# A nanobody interface with a phage family protein

Target, a phage family protein: MIKEVTEQELAEKSVAPRVTKAQIDSLMERVTYTVEQRPGGTTSTFVHAFLDGKFFLATGFSACVNAENFDAEIGERMARGNAEKSAENKLWELEGYRLFATNY

Starting nanobody: QVQLQESGGGLVQAGGSLRLSCAASGRTDSIYFMGWFRQAPGKEREFVAAVLWSTGRTYNADSVKGRFTISRDNAKNTVSLQMNSLKPEDTAVYYCAALAGEEETGDLIGYWGQGTQVTVSS

Predicted structure:
Amino acid sequence: MIKEVTEQELAEKSVAPRVTKAQIDSLMERVTYTVEQRPGGTTSTFVHAFLDGKFFLATGFSACVNAENFDAEIGERMARGNAEKSAENKLWELEGYRLFATNY
Amino acid sequence: QVQLQESGGGLVQAGGSLRLSCAASGRTDSIYFMGWFRQAPGKEREFVAAVLWSTGRTYNADSVKGRFTISRDNAKNTVSLQMNSLKPEDTAVYYCAALAGEEETGDLIGYWGQGTQVTVSS
């Protein structure tokens, strides 16, 4: 069953606990990124994601197999995309744990 | 979307051990957490232990730390709770629970098993 019968039953007694996409989207608006390009002269780019500029969430990276194909803008865009996806998943896990441990 | 089937409850003497199992079926690829809660008569339901599905990291309530171990079984859709050094205050109905993604919304929502009775006698 994919209908919300189970959630309706919980609502009759209390607000059903869940972690919503809206909650995660709101937290993602508070995520900031720092960029570390070519550490040690490599073709790697790292982007680090933080919540509220303080709490580390995730790092995404990219690298060129062939140094002749290095492109700083493409590398940063890929690393940023990876960091954002990883940070979002981390927030789902953290909010899920908080619900499980405190409210569930 | 996710169905949970518990097994392993029963009567055991204080100091003894018991192993609970919970098998998940349905949309198991959407599971973020699986774990156990318990509720004794006249008390609020309390968290016991959980496993984070992506990494296998485990979490235990302070009241059972060092005595209970949650693990994922080789079947990957099953979690087990090994309960050692059992005390009468561990007597409760133990519920398997999961937090899993809801297909249409992407939200994490809770699923519950039916509960299994654990009774620890002195």

The target site combines a loop, Ala16 to Thr20, the adjoining Lys21, and a helical face running from Asn89 to Ala101, with Tyr104 just beyond. Numbering is sequential along each chain and follows no antibody scheme.

All structures and binding effects here are computed, not measured. Each mutant is built on and compared with the working design, the best so far. Mutations are always in the binder.

## CDR3 and its neighbours

Assume p.Ala98Ile/p.Leu99Asp is introduced. Binder Ala98 grazes target Phe100, and binder Leu99 rests on target Gly96, Leu99 and Phe100. Is binding predicted to drop?

Prediction: Yes, it drops. No reliable pose emerges. A charge may be unwelcome on this nonpolar patch, but the two mutations cannot be separated.

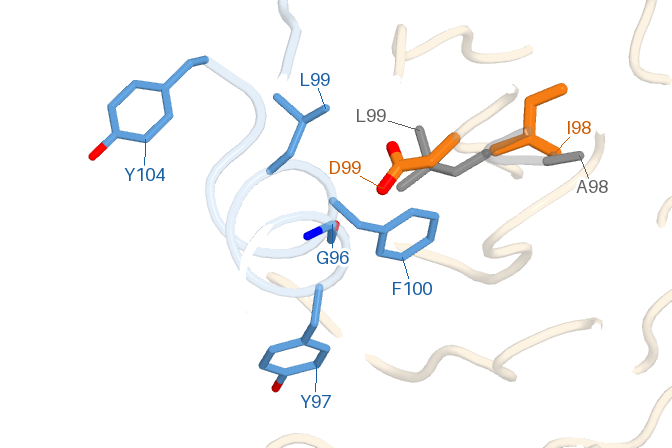
Mutations p.Ala98Ile/p.Leu99Asp, with old side chains gray, new ones orange, and target residues, including Gly96, Leu99 and Phe100, blue. Dashes in these pictures mark polar contacts in a single prediction; the text follows the consensus of the predictions, so the two can differ.

Binder Leu108 lies against target Val19 and Trp92 and shares a backbone hydrogen bond with Val19. Is p.Leu108Asp worth pursuing?

Prediction: No, it is expected to bind worse. Asp108 keeps the backbone bond and the Trp92 contact but loses the packing against Val19. A short, acidic side chain probably fills this spot poorly.

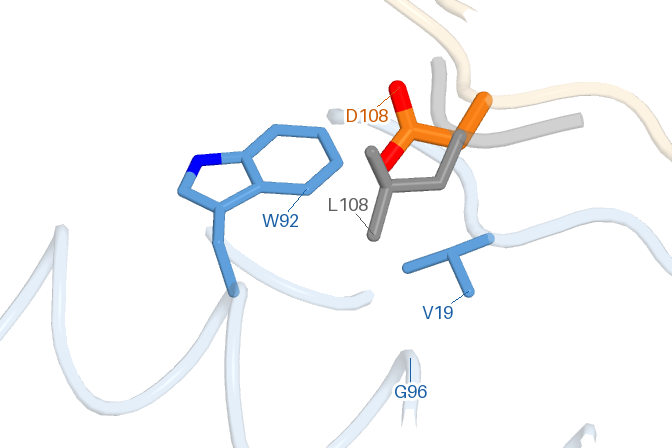
Mutation p.Leu108Asp beside target Val19, Trp92 and Gly96.

Binder Glu102 forms a salt bridge with target Arg18. Is the effect of p.Glu102Gln on predicted affinity positive, negative or null?

Prediction: Negative. Gln102 hardly reaches Arg18. Glutamine is similar in size but neutral, which suggests that the charge matters.

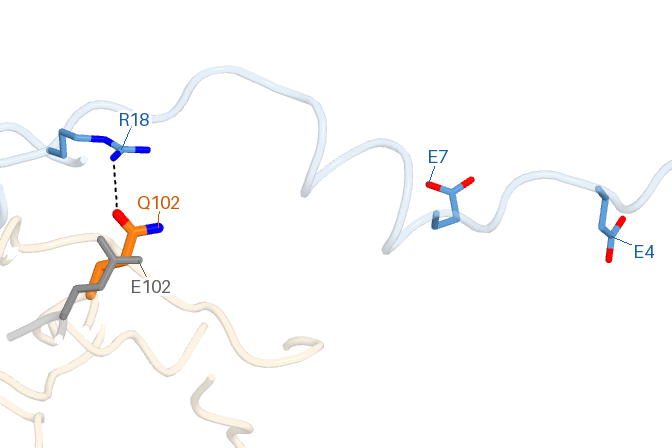
Mutation p.Glu102Gln with target Glu4, Glu7 and Arg18.

Binder Asp107 lies along target Arg18, Val19 and Thr20, pairing with Arg18's charge and hydrogen-bonding to the Lys21 backbone. How does p.Asp107Glu compare with the working design?

Prediction: It probably underperforms by a wide margin. Its placement is uncertain. The charge survives, so the extra methylene may push the carboxylate out of register.

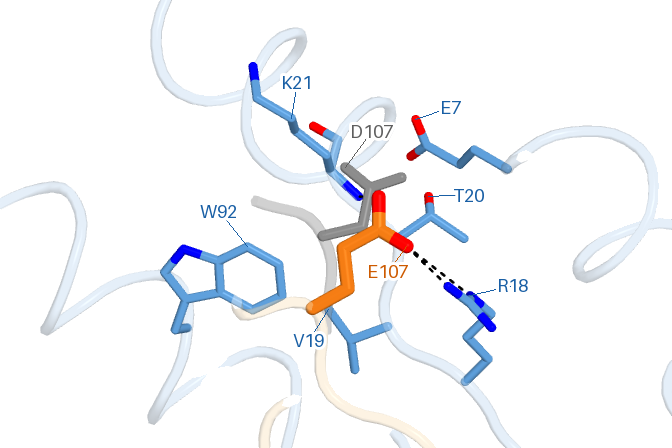
Mutation p.Asp107Glu beside target Arg18 through Lys21.

In CDR1, Phe33 touches target Glu93, Gly96, Tyr97 and Phe100, while CDR3's Ile109 touches target Arg18. What does p.Phe33Leu/p.Ile109Val do to modelled affinity?

Prediction: It raises it, and this mutant becomes the working design. Leu33 retains Gly96 and Phe100, Val109 retains Arg18, and binder Arg45 gains a hydrogen bond to the target Tyr104 backbone. Smaller side chains may let the surfaces settle together, though neither mutation can be credited alone.

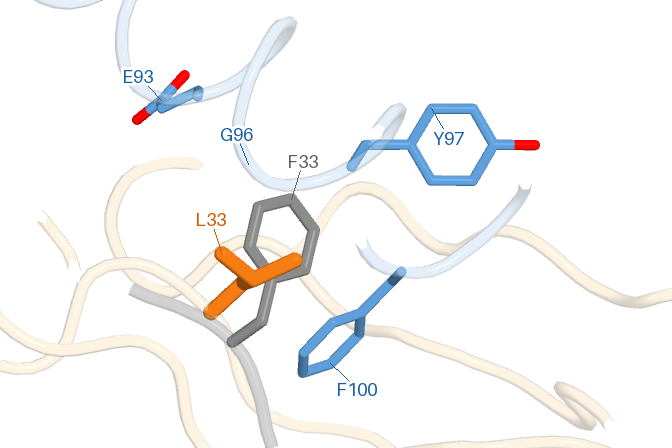
Mutation p.Phe33Leu facing target Glu93, Gly96, Tyr97 and Phe100.

## Around target Arg18, Val19 and Trp92

Consider p.Glu102Pro, at the CDR3 residue paired with target Arg18. Does it raise, lower or preserve predicted binding?

Prediction: It lowers it sharply. No dependable pose is found. Proline removes the charge and may also distort the loop.

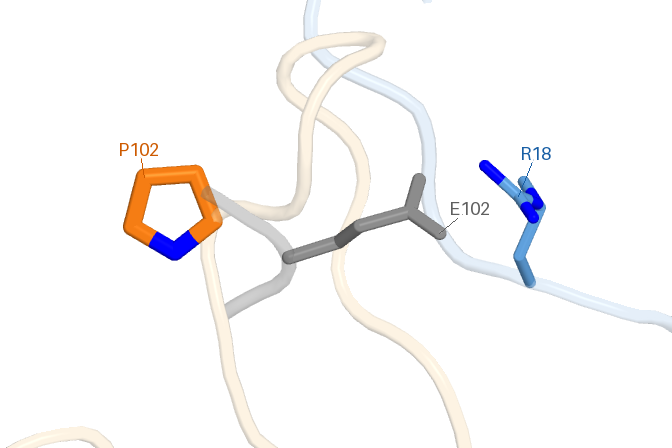
Mutation p.Glu102Pro near target Arg18, overlaid on the earlier design's pose.

Assume p.Gly35Tyr/p.Asp107Leu is introduced. CDR1's Gly35 brushes target Phe100, and binder Asp107 engages target Arg18, Thr20 and Lys21. Is binding predicted to drop?

Prediction: Yes, steeply. The complex cannot be modelled with confidence. Leucine cannot supply aspartate's polar bonds, and tyrosine may crowd Phe100, so either could be responsible.

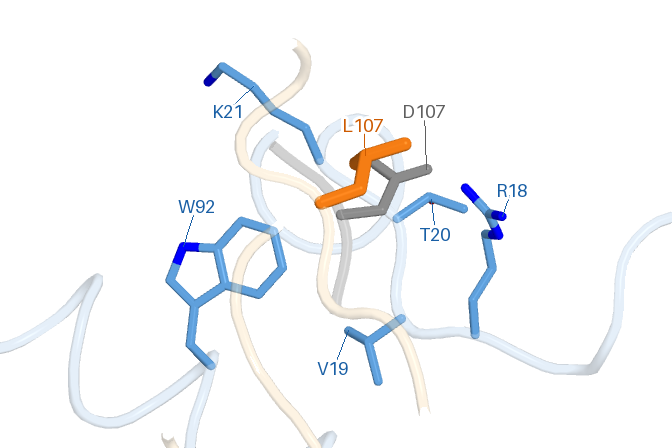
Mutation p.Asp107Leu near target Arg18 through Lys21, overlaid on the earlier design's pose.

Is p.Leu108Arg, replacing the leucine against target Val19 and Trp92, worth pursuing?

Prediction: Not for binding, which is expected to stay about level, so Leu108 remains. Arg108 keeps the backbone bond and the Trp92 contact without packing against Val19. Binder Gly110 gains a backbone bond to target Pro17 as some other contacts lapse. Arginine's flexible hydrocarbon stem may partly stand in for leucine.

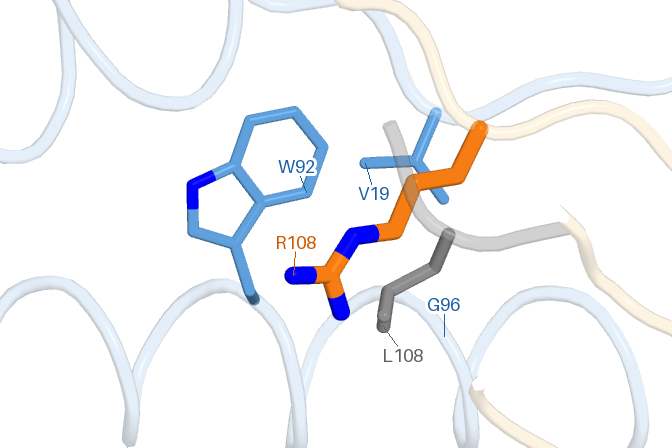
Mutation p.Leu108Arg beside target Val19, Trp92 and Gly96.

Binder Glu102 pairs with target Arg18, and binder Gly106 skims target Trp92. Is the computed effect of p.Glu102Ala/p.Gly106Glu on affinity positive, negative or null?

Prediction: Strongly negative. The pose is unresolved. Losing the salt bridge plausibly contributes, and replacing glycine may also strain CDR3.

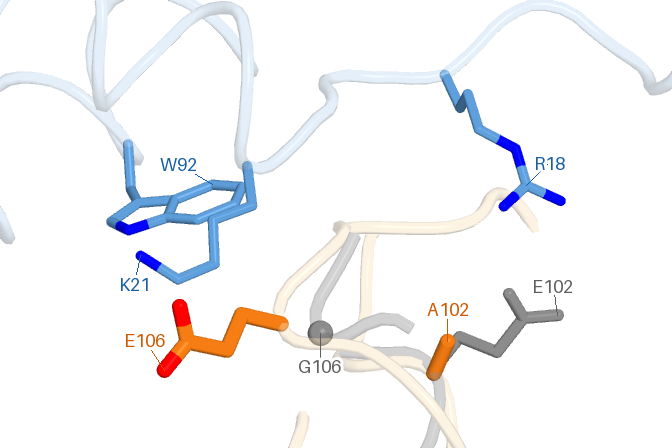
Mutations p.Glu102Ala/p.Gly106Glu with target Arg18, Lys21 and Trp92, overlaid on the earlier design's pose.

How does p.Leu108Phe, at the contact with target Val19 and Trp92, compare with the working design?

Prediction: It probably falls far behind. There is no trustworthy pose to inspect, but a rigid ring may be too bulky here.

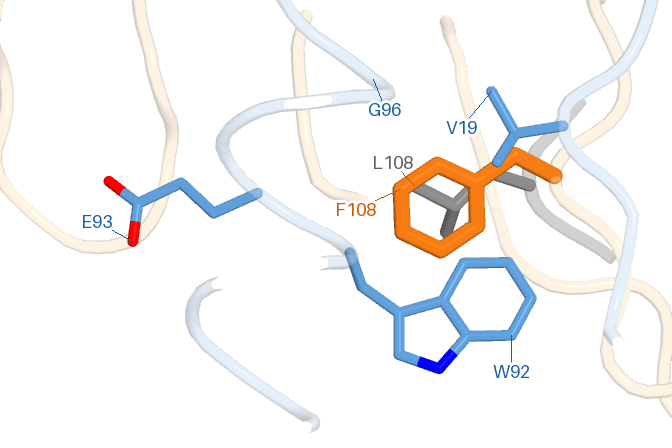
Mutation p.Leu108Phe with target Val19, Trp92, Glu93 and Gly96.

## The CDR1 edge and the target loop

Ser30, in CDR1, has no consistent contact with the target. What does p.Ser30Gly do to predicted affinity?

Prediction: It lowers it. Gly30 has no consistent contact either, while binder Leu99 and Gly110 lose contacts with target Tyr104. The local contacts do not explain this result.

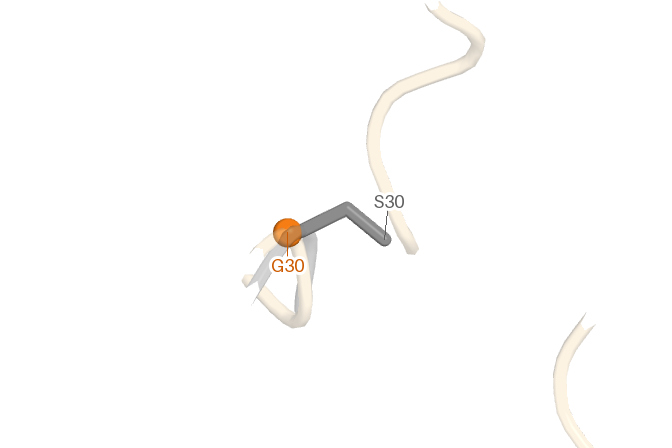
Mutation p.Ser30Gly, with the old binder overlaid on the new pose and no target residue near enough to draw.

Consider p.Gly35Asn/p.Asp107Ser. The glycine just reaches target Phe100, and the aspartate meets target Arg18, Thr20 and Lys21. Does the pair raise, lower or preserve modelled binding?

Prediction: It lowers it greatly. The binder's position is uncertain. Serine cannot form the salt bridge, a plausible cause, although Asn35 may contribute.

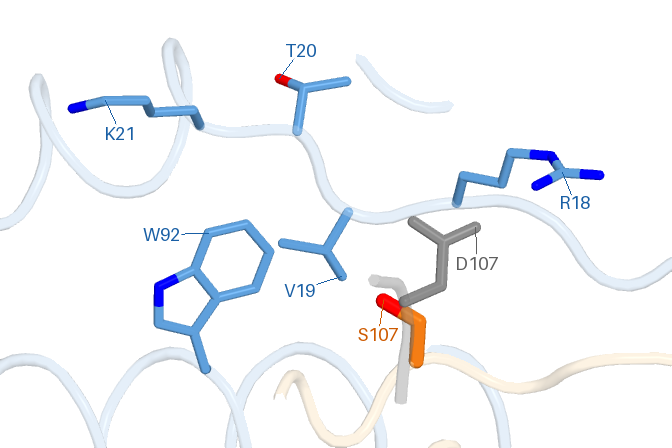
Mutation p.Asp107Ser beside target Arg18 through Lys21.

Assume p.Tyr59Ser/p.Val109Ile is introduced. CDR2's Tyr59 leans on target Tyr97, and CDR3's Val109 on target Arg18. Is binding predicted to drop?

Prediction: No, it stays about level, and neither mutation is kept. Ser59 touches and hydrogen-bonds to Tyr97, while Ile109 still meets Arg18. Keeping both partners may explain the tolerance.

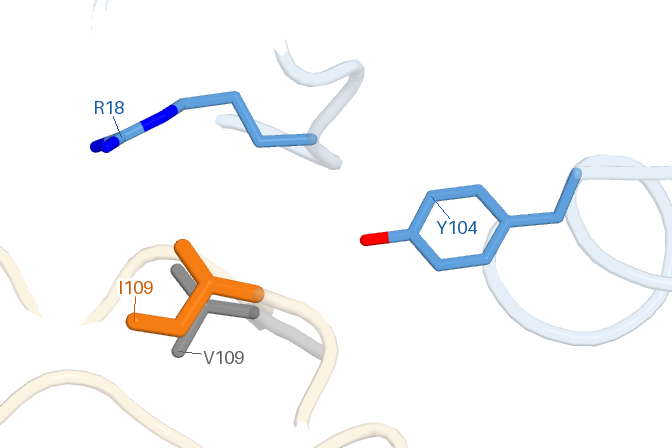
Mutation p.Val109Ile with target Arg18 and Tyr104.

Is p.Leu108Ile, an isomer swap against target Val19 and Trp92, worth pursuing?

Prediction: No, it is expected to bind far worse. No convincing pose appears. Branching next to the backbone may disturb the bond to Val19. Given the arginine result, shape seems to matter more here than hydrophobicity.

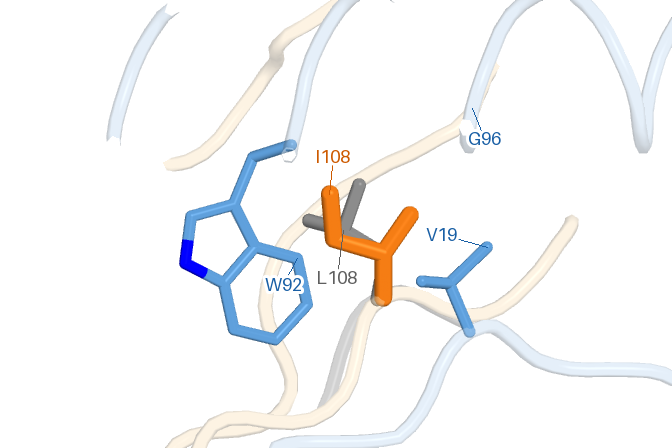
Mutation p.Leu108Ile beside target Val19, Trp92 and Gly96.

Binder Asp107 pairs with target Arg18, touches Thr20 and bonds to the Lys21 backbone. Is the effect of p.Asp107Asn on predicted affinity positive, negative or null?

Prediction: Strongly negative. Asn107 keeps Thr20 and Lys21 but loses Arg18, and binder Leu99 and Gly110 release target Tyr104. Together with the glutamate result, this suggests that position 107 needs both negative charge and short reach.

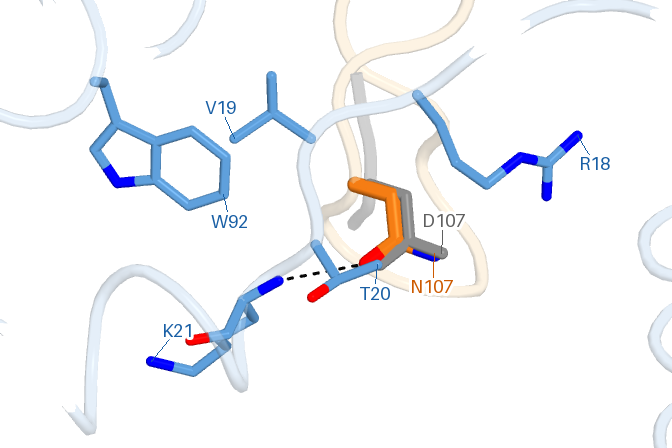
Mutation p.Asp107Asn near target Arg18 through Lys21, with the old binder overlaid on the new pose.

## Along the target helix

Gly101, in CDR3, makes no lasting target contact. What does p.Gly101Arg do to computed affinity?

Prediction: It raises it, and the mutation joins the working design. Arg101 lies against target Trp92. Binder Tyr32 and Gly110 gain hydrogen bonds to the backbones of target Glu93 and Pro17, respectively, while a few contacts disappear, including binder Ser54's bond to Glu93. Arginine often pairs well with aromatic rings, which may explain the gain.

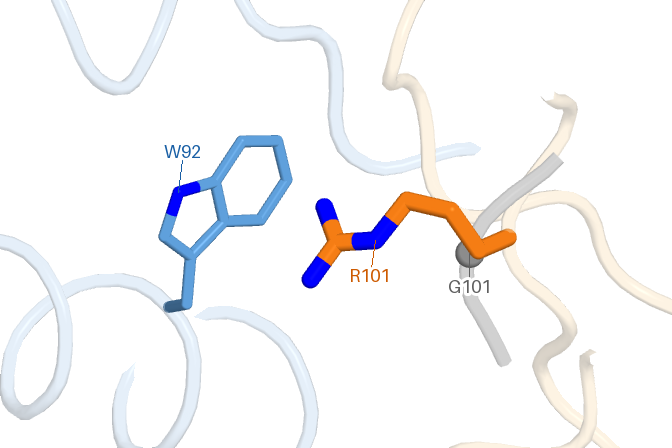
Mutation p.Gly101Arg with target Trp92.

Binder Gly35 lightly touches target Phe100, while binder Tyr59 rests on target Tyr97 and now hydrogen-bonds to target Glu93. How does p.Gly35Pro/p.Tyr59His compare with the working design?

Prediction: It probably does much worse. Pro35 presses against Phe100, but His59 loses the Glu93 bond and scarcely meets Tyr97. Binder Phe47 also releases target Tyr97 and Ala101. The helix may be less well seated, through either mutation or both.

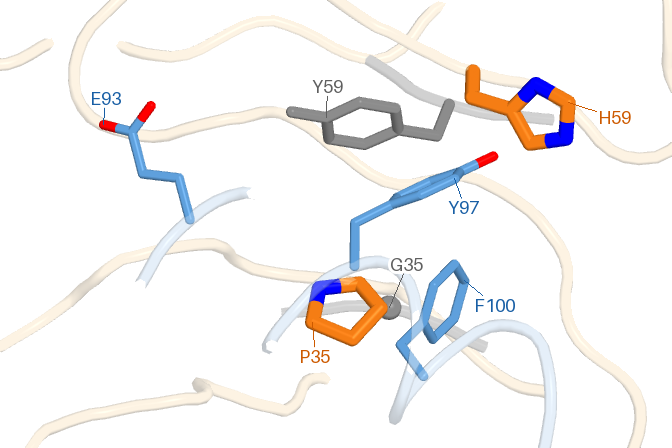
Mutations p.Gly35Pro/p.Tyr59His facing target Glu93, Tyr97 and Phe100.

## The whole interface

The best design carries p.Phe33Leu/p.Gly101Arg/p.Ile109Val. It is predicted to bind far better than the starting nanobody, with moderate confidence in the modelled interface.

Final sequence: QVQLQESGGGLVQAGGSLRLSCAASGRTDSIYLMGWFRQAPGKEREFVAAVLWSTGRTYNADSVKGRFTISRDNAKNTVSLQMNSLKPEDTAVYYCAALAREEETGDLVGYWGQGTQVTVSS

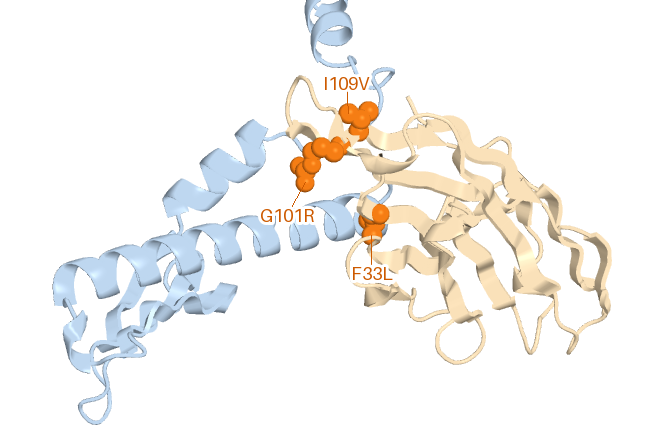
The final complex, with the target pale blue, the binder pale orange, and side chains that differ from the start as orange spheres.

At the target loop, the predictions favor acidic binder residues around target Arg18: glutamate at 102 and, specifically, aspartate at 107. Binder Leu108 and Gly110 add backbone bonds to target Val19 and Pro17. Leucine suits position 108, and arginine is tolerated.

Along the helix, they favor binder Arg101 against target Trp92, and a largely nonpolar surface for target Phe100 and Tyr104, built from binder Leu33, Phe37, Phe47, Ala50, Ala97, Leu99 and Trp112. Binder Leu33 and Val109 are supported only as a pair.

The predictions argue against neutralizing either acid, lengthening the side chain at 107, placing aspartate, phenylalanine or isoleucine at 108, or putting glycine at 30. Keeping binder Gly35, Ala98, Leu99 and Gly106 also looks prudent, although each is changed only alongside another mutation.